Designing a minibinder for a mycobacterial nitroreductase

The target is a deazaflavin-dependent nitroreductase family protein from Mycobacteriaceae, and the sequence used may be one domain of it. Its site combines helices, strands and loops, which a 64-residue minibinder meets with two helices and a trailing loop.

Target sequence: MLLPEWLERAQIKYINPLMAPIARFLPSFATVTHYGRTSGTKYETTVNAFRKGNVVSIALIHGKTNWTKNVIAAGGADITLFGGRQIHVVNPRIVEQGQGDPALTRATRQVNKRAGVFVAEIAQ

Starting binder: MVLEDLFRAMRLYRRASRAYRRAKRSGDPAAAEELEDLMDDLELKIALAVEYLFGYIPDAEPPQ

The predicted pose of the binder on its target:
Amino acid sequence: MLLPEWLERAQIKYINPLMAPIARFLPSFATVTHYGRTSGTKYETTVNAFRKGNVVSIALIHGKTNWTKNVIAAGGADITLFGGRQIHVVNPRIVEQGQGDPALTRATRQVNKRAGVFVAEIAQ
Amino acid sequence: MVLEDLFRAMRLYRRASRAYRRAKRSGDPAAAEELEDLMDDLELKIALAVEYLFGYIPDAEPPQ
Repeated sequence: MLLPEWLERAQIKYINPLMAPIARFLPSFATVTHYGRTSGTKYETTVNAFRKGNVVSIALIHGKTNWTKNVIAAGGADITLFGGRQIHVVNPRIVEQGQGDPALTRATRQVNKRAGVFVAEIAQ
Repeated sequence: MVLEDLFRAMRLYRRASRAYRRAKRSGDPAAAEELEDLMDDLELKIALAVEYLFGYIPDAEPPQ
């Protein structure tokens, strides 16, 4: 855990909404559009996404993965990459901490030593 | 300082991105691959620096 739990909750509640519009213009930052499995409500979650060929990997540094469950249940998602380019990904899966996988980038192999990594393929 | 490191990483990322596009145009796949790896490393460095400096926590849990 990088921070005390109460501070992490406060940062998510108060800092993330202020930073999210700015962060999507920073390298690695991307936005995943996903839908609640029960409610169907549309959500947008900012993530750090890394690309290798037609594969996108997303660092799960904080271990909070509810959005990944939504994407896996739907079989894919739309992602807006750094710079505003929108893609659709399919065949979502999780590479658990320490597993390694040939699809990971050099950076996400480092992340995978301490965290899980979400992996999916760019459609079309 | 971490802020200075962030700005340096952003500058290097922009330079690497331009070099990458040149390598792609000139058909130099070894250079392009090397630059992709550099950009990938810098993307992670930038992500971590932004979290540290500003308290931004990407991949936060959504409500269900």

All structures and binding changes here are a computer model's predictions, not laboratory observations. Each trial makes substitutions in the best design so far, initially the starting binder, and is compared with it. Only improvements are carried forward.

Trial 1. True or false: with Ile57Val and Pro62Asp, the binder no longer binds as well as the starting design.

Prediction: False; it is expected to bind about as well. In the binder's loop, Val57 keeps isoleucine's contacts, including a backbone hydrogen bond to target Asn16. Asp62 stays against target Tyr43 and adds a hydrogen bond to target His34, without evident benefit.

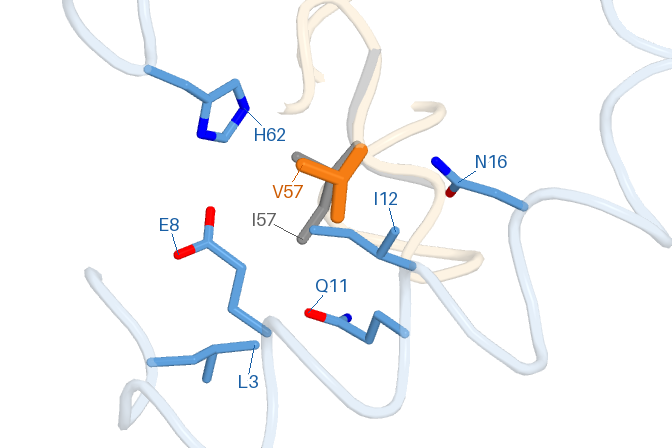
Ile57Val near target Gln11, Ile12 and Asn16, with the old side chain gray, the new one orange and target residues blue. In every panel, a dashed line is a polar contact in that particular model; the description keeps to bonds found in a majority of the models.

Trial 2. Are Leu44Val and Gln64Val bad news for binding?

Prediction: Yes, modelled binding suffers. Leu44, on the binder's second helix, rests against target Phe50, Ala107 and Val111, while its terminal Gln64 has no steady partner. Valine may be too short for that hydrophobic patch, but the variant cannot be placed reliably.

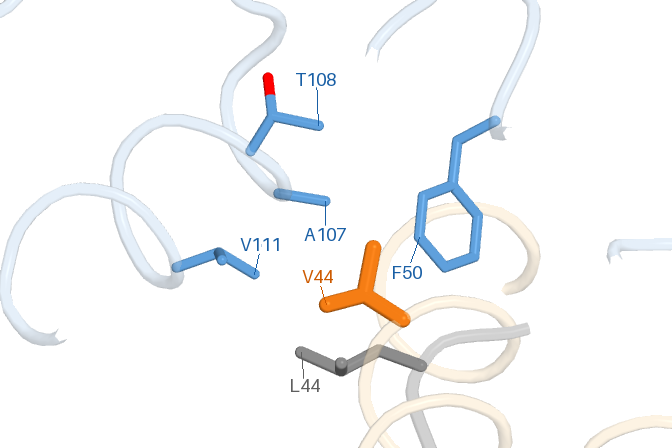
Leu44Val beside target Phe50, Ala107 and Val111.

Trial 3. Would Leu44Tyr with Glu61Pro give a better binder?

Prediction: No, an equivalent one is expected. Tyr44 keeps target Phe50 and Ala107 and trades Val111 for Gln110. Pro61 gives up the loop's contact with target Asn66, and the hydrogen bond from binder Glu51 to target His62 also disappears.

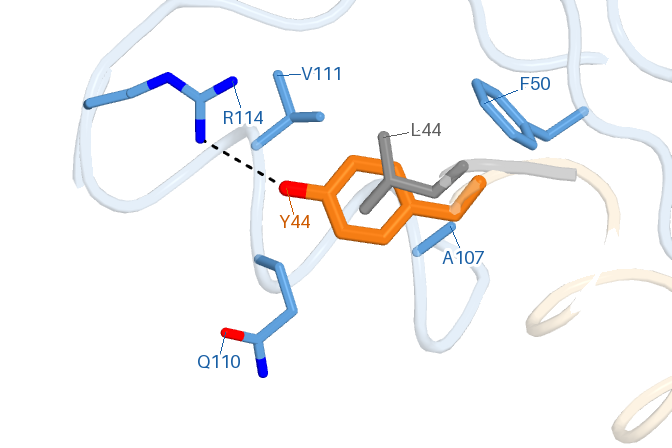
Leu44Tyr beside target Phe50, Ala107 and Gln110.

Trial 4. Is the variant with Ile57Val and Pro58Leu expected to keep, gain or lose binding?

Prediction: It is likely to lose binding. Binder Pro58 lies against target Phe29, Val47 and Asn48, and the variant's pose is uncertain. Since Ile57Val is tolerated in trial 1, losing the rigid proline ring is the likelier cause.

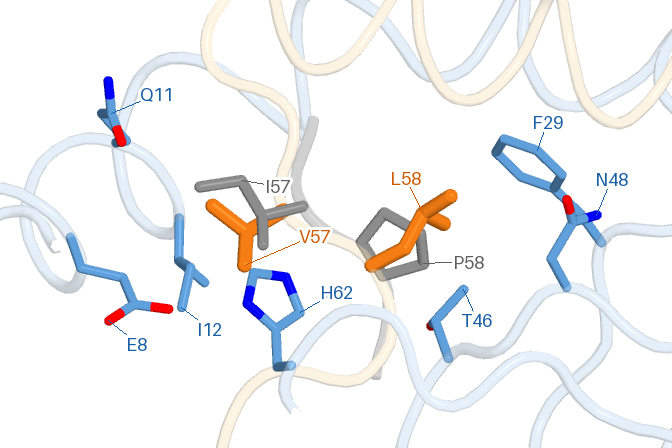
Ile57Val and Pro58Leu among target Ile12, Phe29 and Asn48.

Trial 5. Do Asp40Ser and Ala47Pro make this a better or a worse binder?

Prediction: A worse binder, as modelled. Binder Asp40 hydrogen-bonds to target Thr105 and the backbone of Arg106 and Ala107, while binder Ala47 touches target Asn48. No dependable pose emerges. Serine may not sustain those bonds, and proline may distort the second helix.

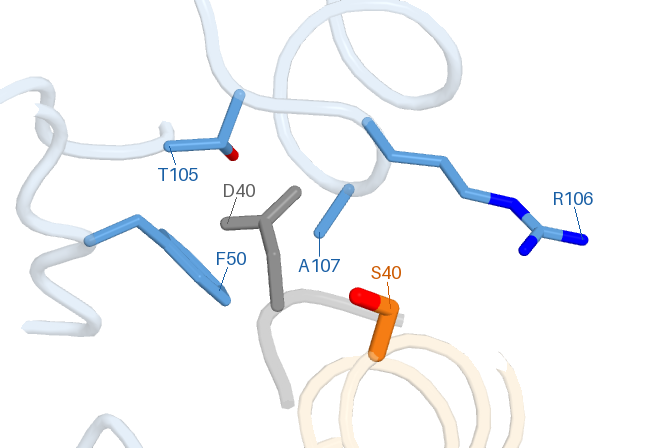
Asp40Ser beside target Thr105, Arg106 and Ala107.

Trial 6. True or false: with Asp37Ala and Glu61Asp, binding falls below that of the best design so far.

Prediction: False; computed binding is about level. On the second helix, Ala37 loses most of the contact with target Arg106. In the loop, Asp61 gains hydrogen bonds to the backbone of target Thr65, Asn66 and Trp67. The two effects may cancel.

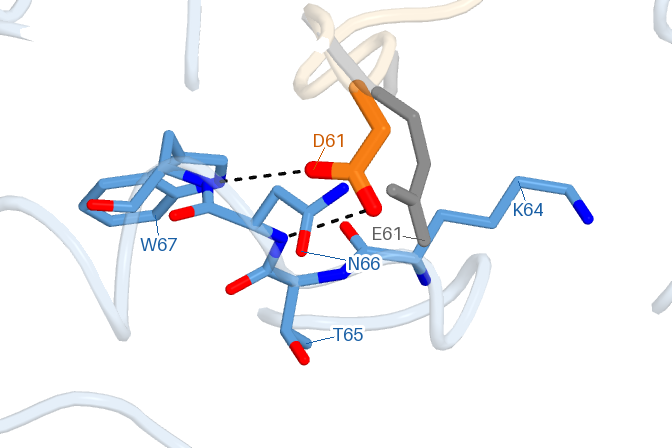
Glu61Asp beside target Thr65, Asn66 and Trp67.

Trial 7. Do Glu43Phe and Pro62Val spell trouble for binding?

Prediction: Yes, predicted binding suffers greatly. Glu43, on the binder's second helix, fits against target Pro27, Ser28 and Phe50, and binder Pro62 meets target Tyr43. The variant has no trustworthy pose. A bulky ring may not suit glutamate's niche, though neither substitution is tested alone.

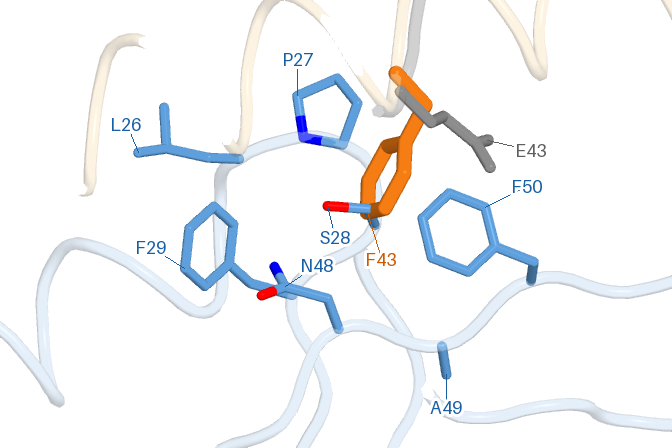
Glu43Phe, with the variant laid onto the earlier design's pose, near target Pro27, Ser28 and Phe50.

Trial 8. Would ordering Asp59Gly with Ala60Gly provide a better binder?

Prediction: Yes, a better binder is expected, and both substitutions are carried forward. Gly59 keeps the backbone hydrogen bond with target Thr46 but leaves target His62, and Gly60 only grazes target Ile12, which alanine contacts. Binder Glu61 and Gln64 now reach target Thr45 and Tyr43, respectively. Glycine's flexibility may let the loop settle more comfortably.

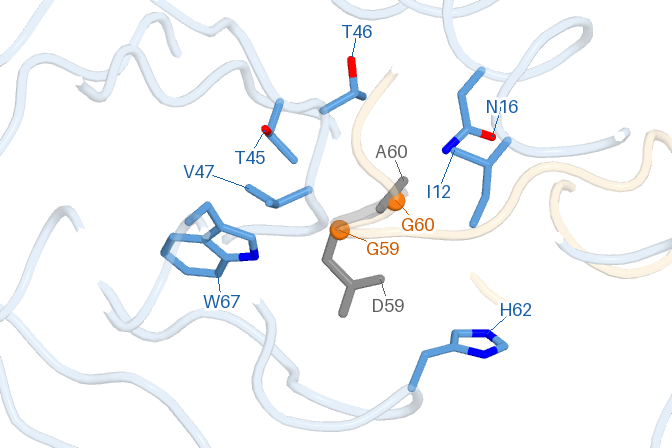
Asp59Gly and Ala60Gly near target Ile12, Thr45, Thr46 and His62.

Trial 9. Should the variant with Ile46Val and Ile57Val keep, gain or lose binding?

Prediction: It is likely to gain binding, so both valines stay. Val46, on the second helix, eases away from target Pro27, while Val57 preserves the same loop contacts. Each side chain is one carbon smaller, but the contacts do not explain the gain.

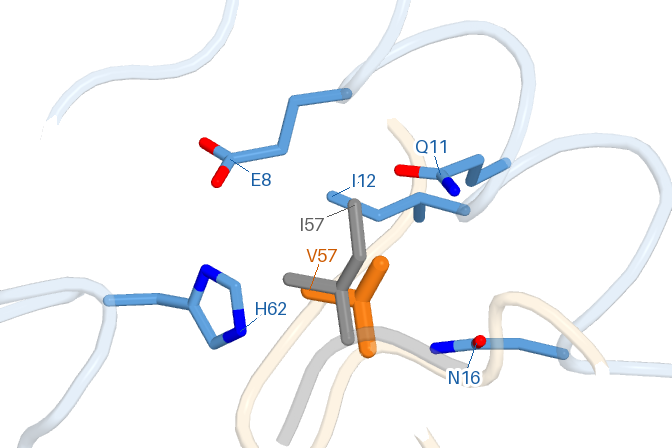
Ile57Val beside target Gln11, Ile12, Asn16 and His62.

Trial 10. Do Tyr13His and Glu61Pro turn this into a better or a worse binder?

Prediction: A worse one is expected. His13, on the first helix, keeps tyrosine's contacts with target Pro27 and Phe82. Pro61 loses the hydrogen bonds that glutamate makes in this design to target His34 and Thr45. That loss may contribute, although binder Gly59 gains a bond to target Thr65.

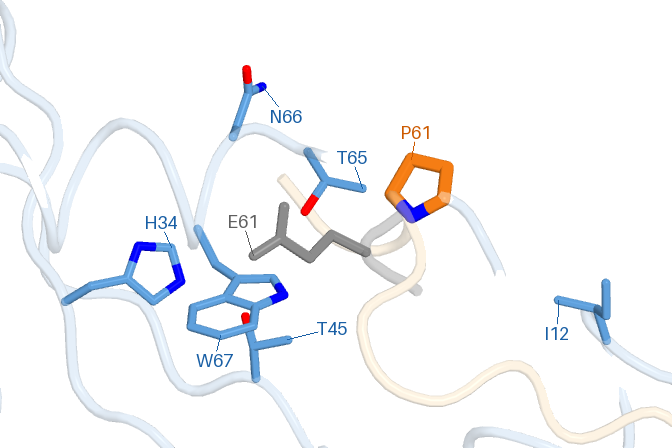
Glu61Pro near target His34, Thr45 and Thr65.

Trial 11. True or false: with Asp41Arg and Glu43Trp, the binder no longer matches the best design so far.

Prediction: True; it is predicted to bind far less well. Binder Asp41 forms a salt bridge with target Arg106, so arginine would bring like charges together. Tryptophan may also crowd target Pro27, Ser28 and Phe50. Both explanations are tentative, as the variant's placement is unresolved.

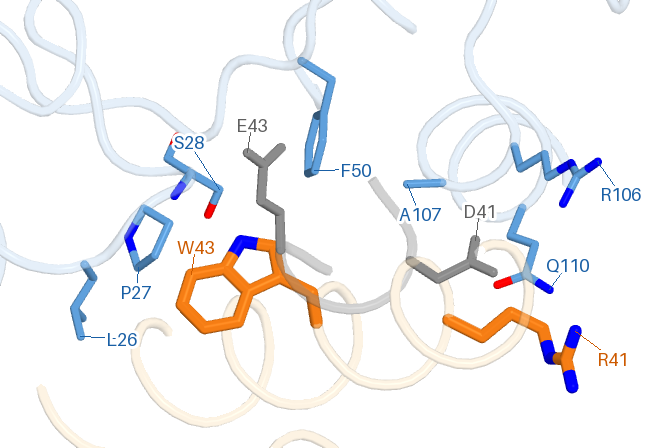
Glu43Trp and Asp41Arg near target Pro27, Phe50 and Arg106.

Trial 12. Are Glu43Asp and Gly55Glu bad news for binding?

Prediction: Yes, computed binding drops sharply. Aspartate keeps the charge at binder position 43 but shortens its reach. Glu55 adds a charged side chain where the loop's glycine skims target Gln11, Ile15 and Asn16. Either could matter, and there is no reliable pose to decide between them.

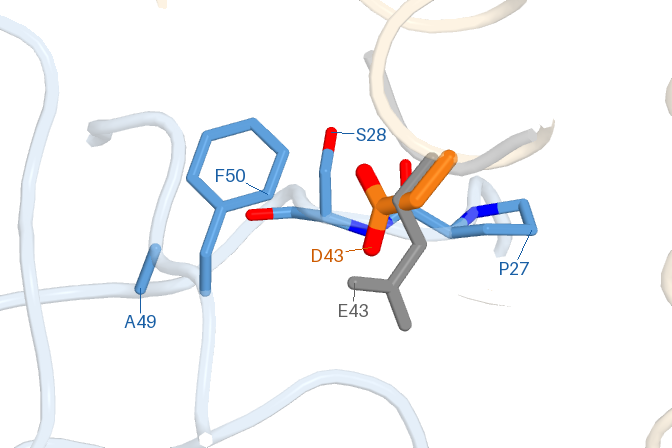
Glu43Asp, with the variant laid onto the earlier design's pose, near target Pro27, Ser28 and Phe50.

Trial 13. Would Glu51Ser with Tyr56Leu improve on the present binder?

Prediction: No, a worse binder is expected. Ser51, on the second helix, loses the hydrogen bond to target His62. In the loop, Leu56 retains target Asn16, Met19 and Phe29 but loses Ala20 and, lacking a hydroxyl, the bond to target Thr46. These combined losses plausibly explain the decline.

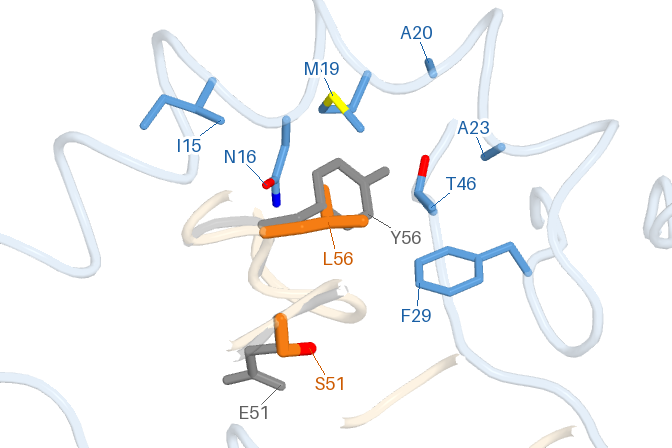
Tyr56Leu and Glu51Ser with target Met19, Phe29 and Thr46.

Trial 14. Is a binder carrying Tyr13His and Ala47Met expected to keep, gain or lose binding?

Prediction: It is likely to gain binding, and both substitutions are kept. His13 again preserves tyrosine's contacts. Where alanine touches only target Asn48, Met47 also reaches target Phe50, Ala59 and Ile61. Binder Glu36 gains a salt bridge to target Arg51, while binder Leu44 and Glu51 lose contacts. Methionine filling hydrophobic space is a plausible cause, though it is not tested alone.

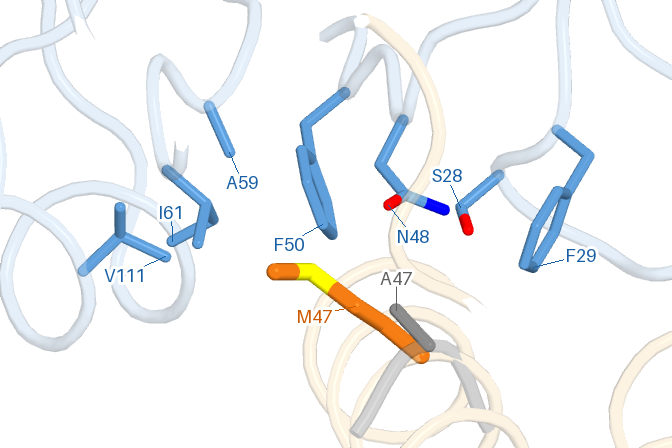
Ala47Met among target Asn48, Phe50, Ala59 and Ile61.

Trial 15. Is the binder better or worse with Leu44Tyr and Pro63Asp?

Prediction: Better, as modelled, and both are carried forward. Tyr44 keeps target Ala107 and Gln110 and adds Val111, which binder Met47 now touches too. Asp63 has no steady partner, whereas proline brushes target Asn66. Leu44Tyr is part of a neutral pair in trial 3, so its value may depend on its neighbors or on the accompanying substitution.

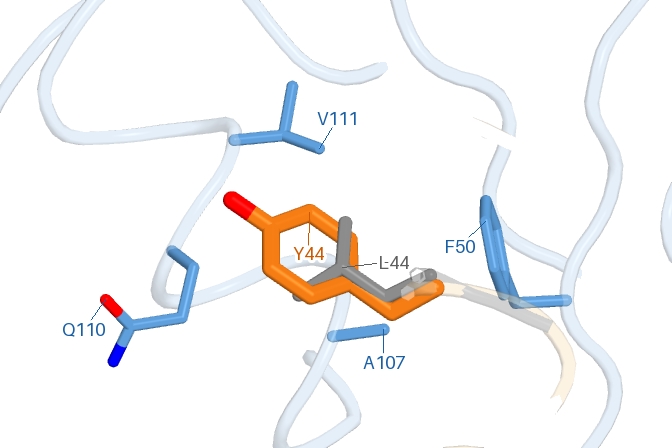
Leu44Tyr beside target Ala107, Gln110 and Val111.

Trial 16. True or false: with Glu43Asp and Gln64Arg, the binder holds the target less well than the best design so far.

Prediction: True; predicted binding weakens. Asp43 hydrogen-bonds to the backbone of target Ser28 but loses target Pro27, and Arg64 loses glutamine's bond to target Asn66. Binder Tyr20 and Glu36 also release target Arg51. Every pair replacing Glu43 fares poorly, suggesting that its length and shape matter.

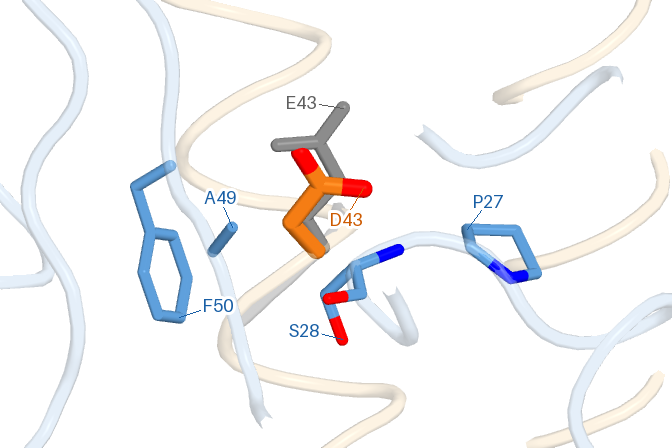
Glu43Asp beside target Pro27, Ser28 and Phe50.

Trial 17. Do Tyr52Asp and Glu61Pro hurt binding?

Prediction: No, the computed effect is about neutral. Position 52, on the binder's second helix, has no steady target contact with either side chain. Pro61 gives up hydrogen bonds to the backbone of target Asn66 and Trp67 but settles against target Glu8 and Ile12, which may compensate.

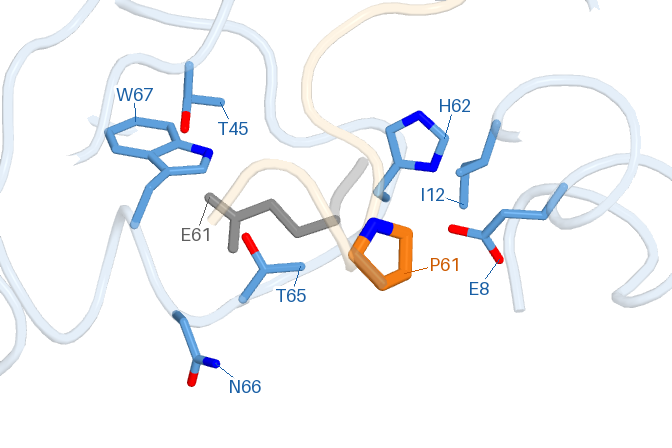
Glu61Pro near target Glu8, Ile12, Asn66 and Trp67.

Trial 18. Would ordering Lys45Val with Glu61Pro yield a better binder?

Prediction: No, a comparable one is expected. Neither lysine nor valine at position 45 of the second helix steadily engages the target. Pro61 loses the same hydrogen bonds and this time only brushes target His62, suggesting that those bonds are dispensable here.

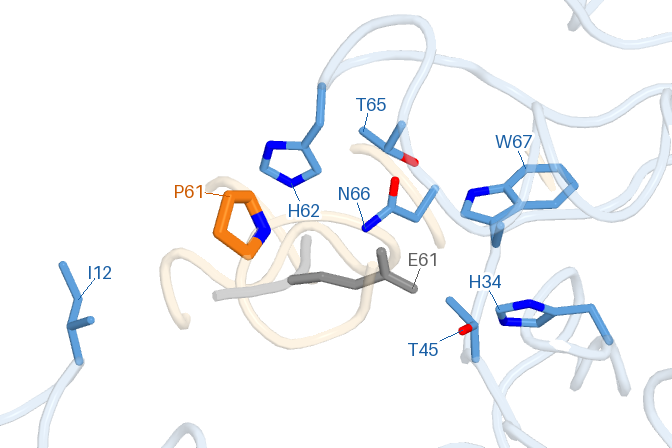
Glu61Pro near target His62, Asn66 and Trp67.

The best design overall comes from trial 15 and is predicted to bind far better than the start. It carries Tyr13His, Leu44Tyr, Ile46Val, Ala47Met, Ile57Val, Asp59Gly, Ala60Gly and Pro63Asp.

Final binder: MVLEDLFRAMRLHRRASRAYRRAKRSGDPAAAEELEDLMDDLEYKVMLAVEYLFGYVPGGEPDQ

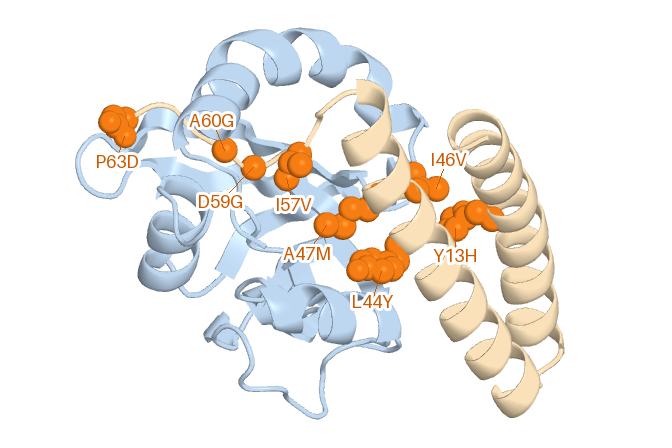
The whole final complex, with the target pale blue, the binder pale orange and side chains that differ from the start as orange spheres.

For this target, the predictions favor a second helix with both acidic and hydrophobic contact points. Binder Glu33, Glu36, Asp37, Asp41 and Glu51 form salt bridges with the target's Arg51, Lys52, Arg106 and Arg114, while binder Asp40 bonds to the target backbone. Position 43 is best left as glutamate, against target Pro27, Ser28 and Phe50. Substantial side chains suit binder positions 44 and 47, where tyrosine and methionine together cover target Phe50, Ile61, Ala107 and Val111. Valine suffices at 46, and Met10 and His13 on the first helix also meet target Pro27.

In the binder's loop, the predictions favor tyrosine at 56, a branched hydrophobic residue at 57, proline at 58 and glycines at 59 and 60, with the backbone bonded to target Asn16 and Thr46. Position 61 is usually more forgiving. Because substitutions come in pairs, individual blame remains an inference, but the results argue against replacing Glu43 or Pro58, reversing the charge at 41, putting proline at 47 or glutamate at 55, and shortening the side chains at 40, 44, 51 or 56.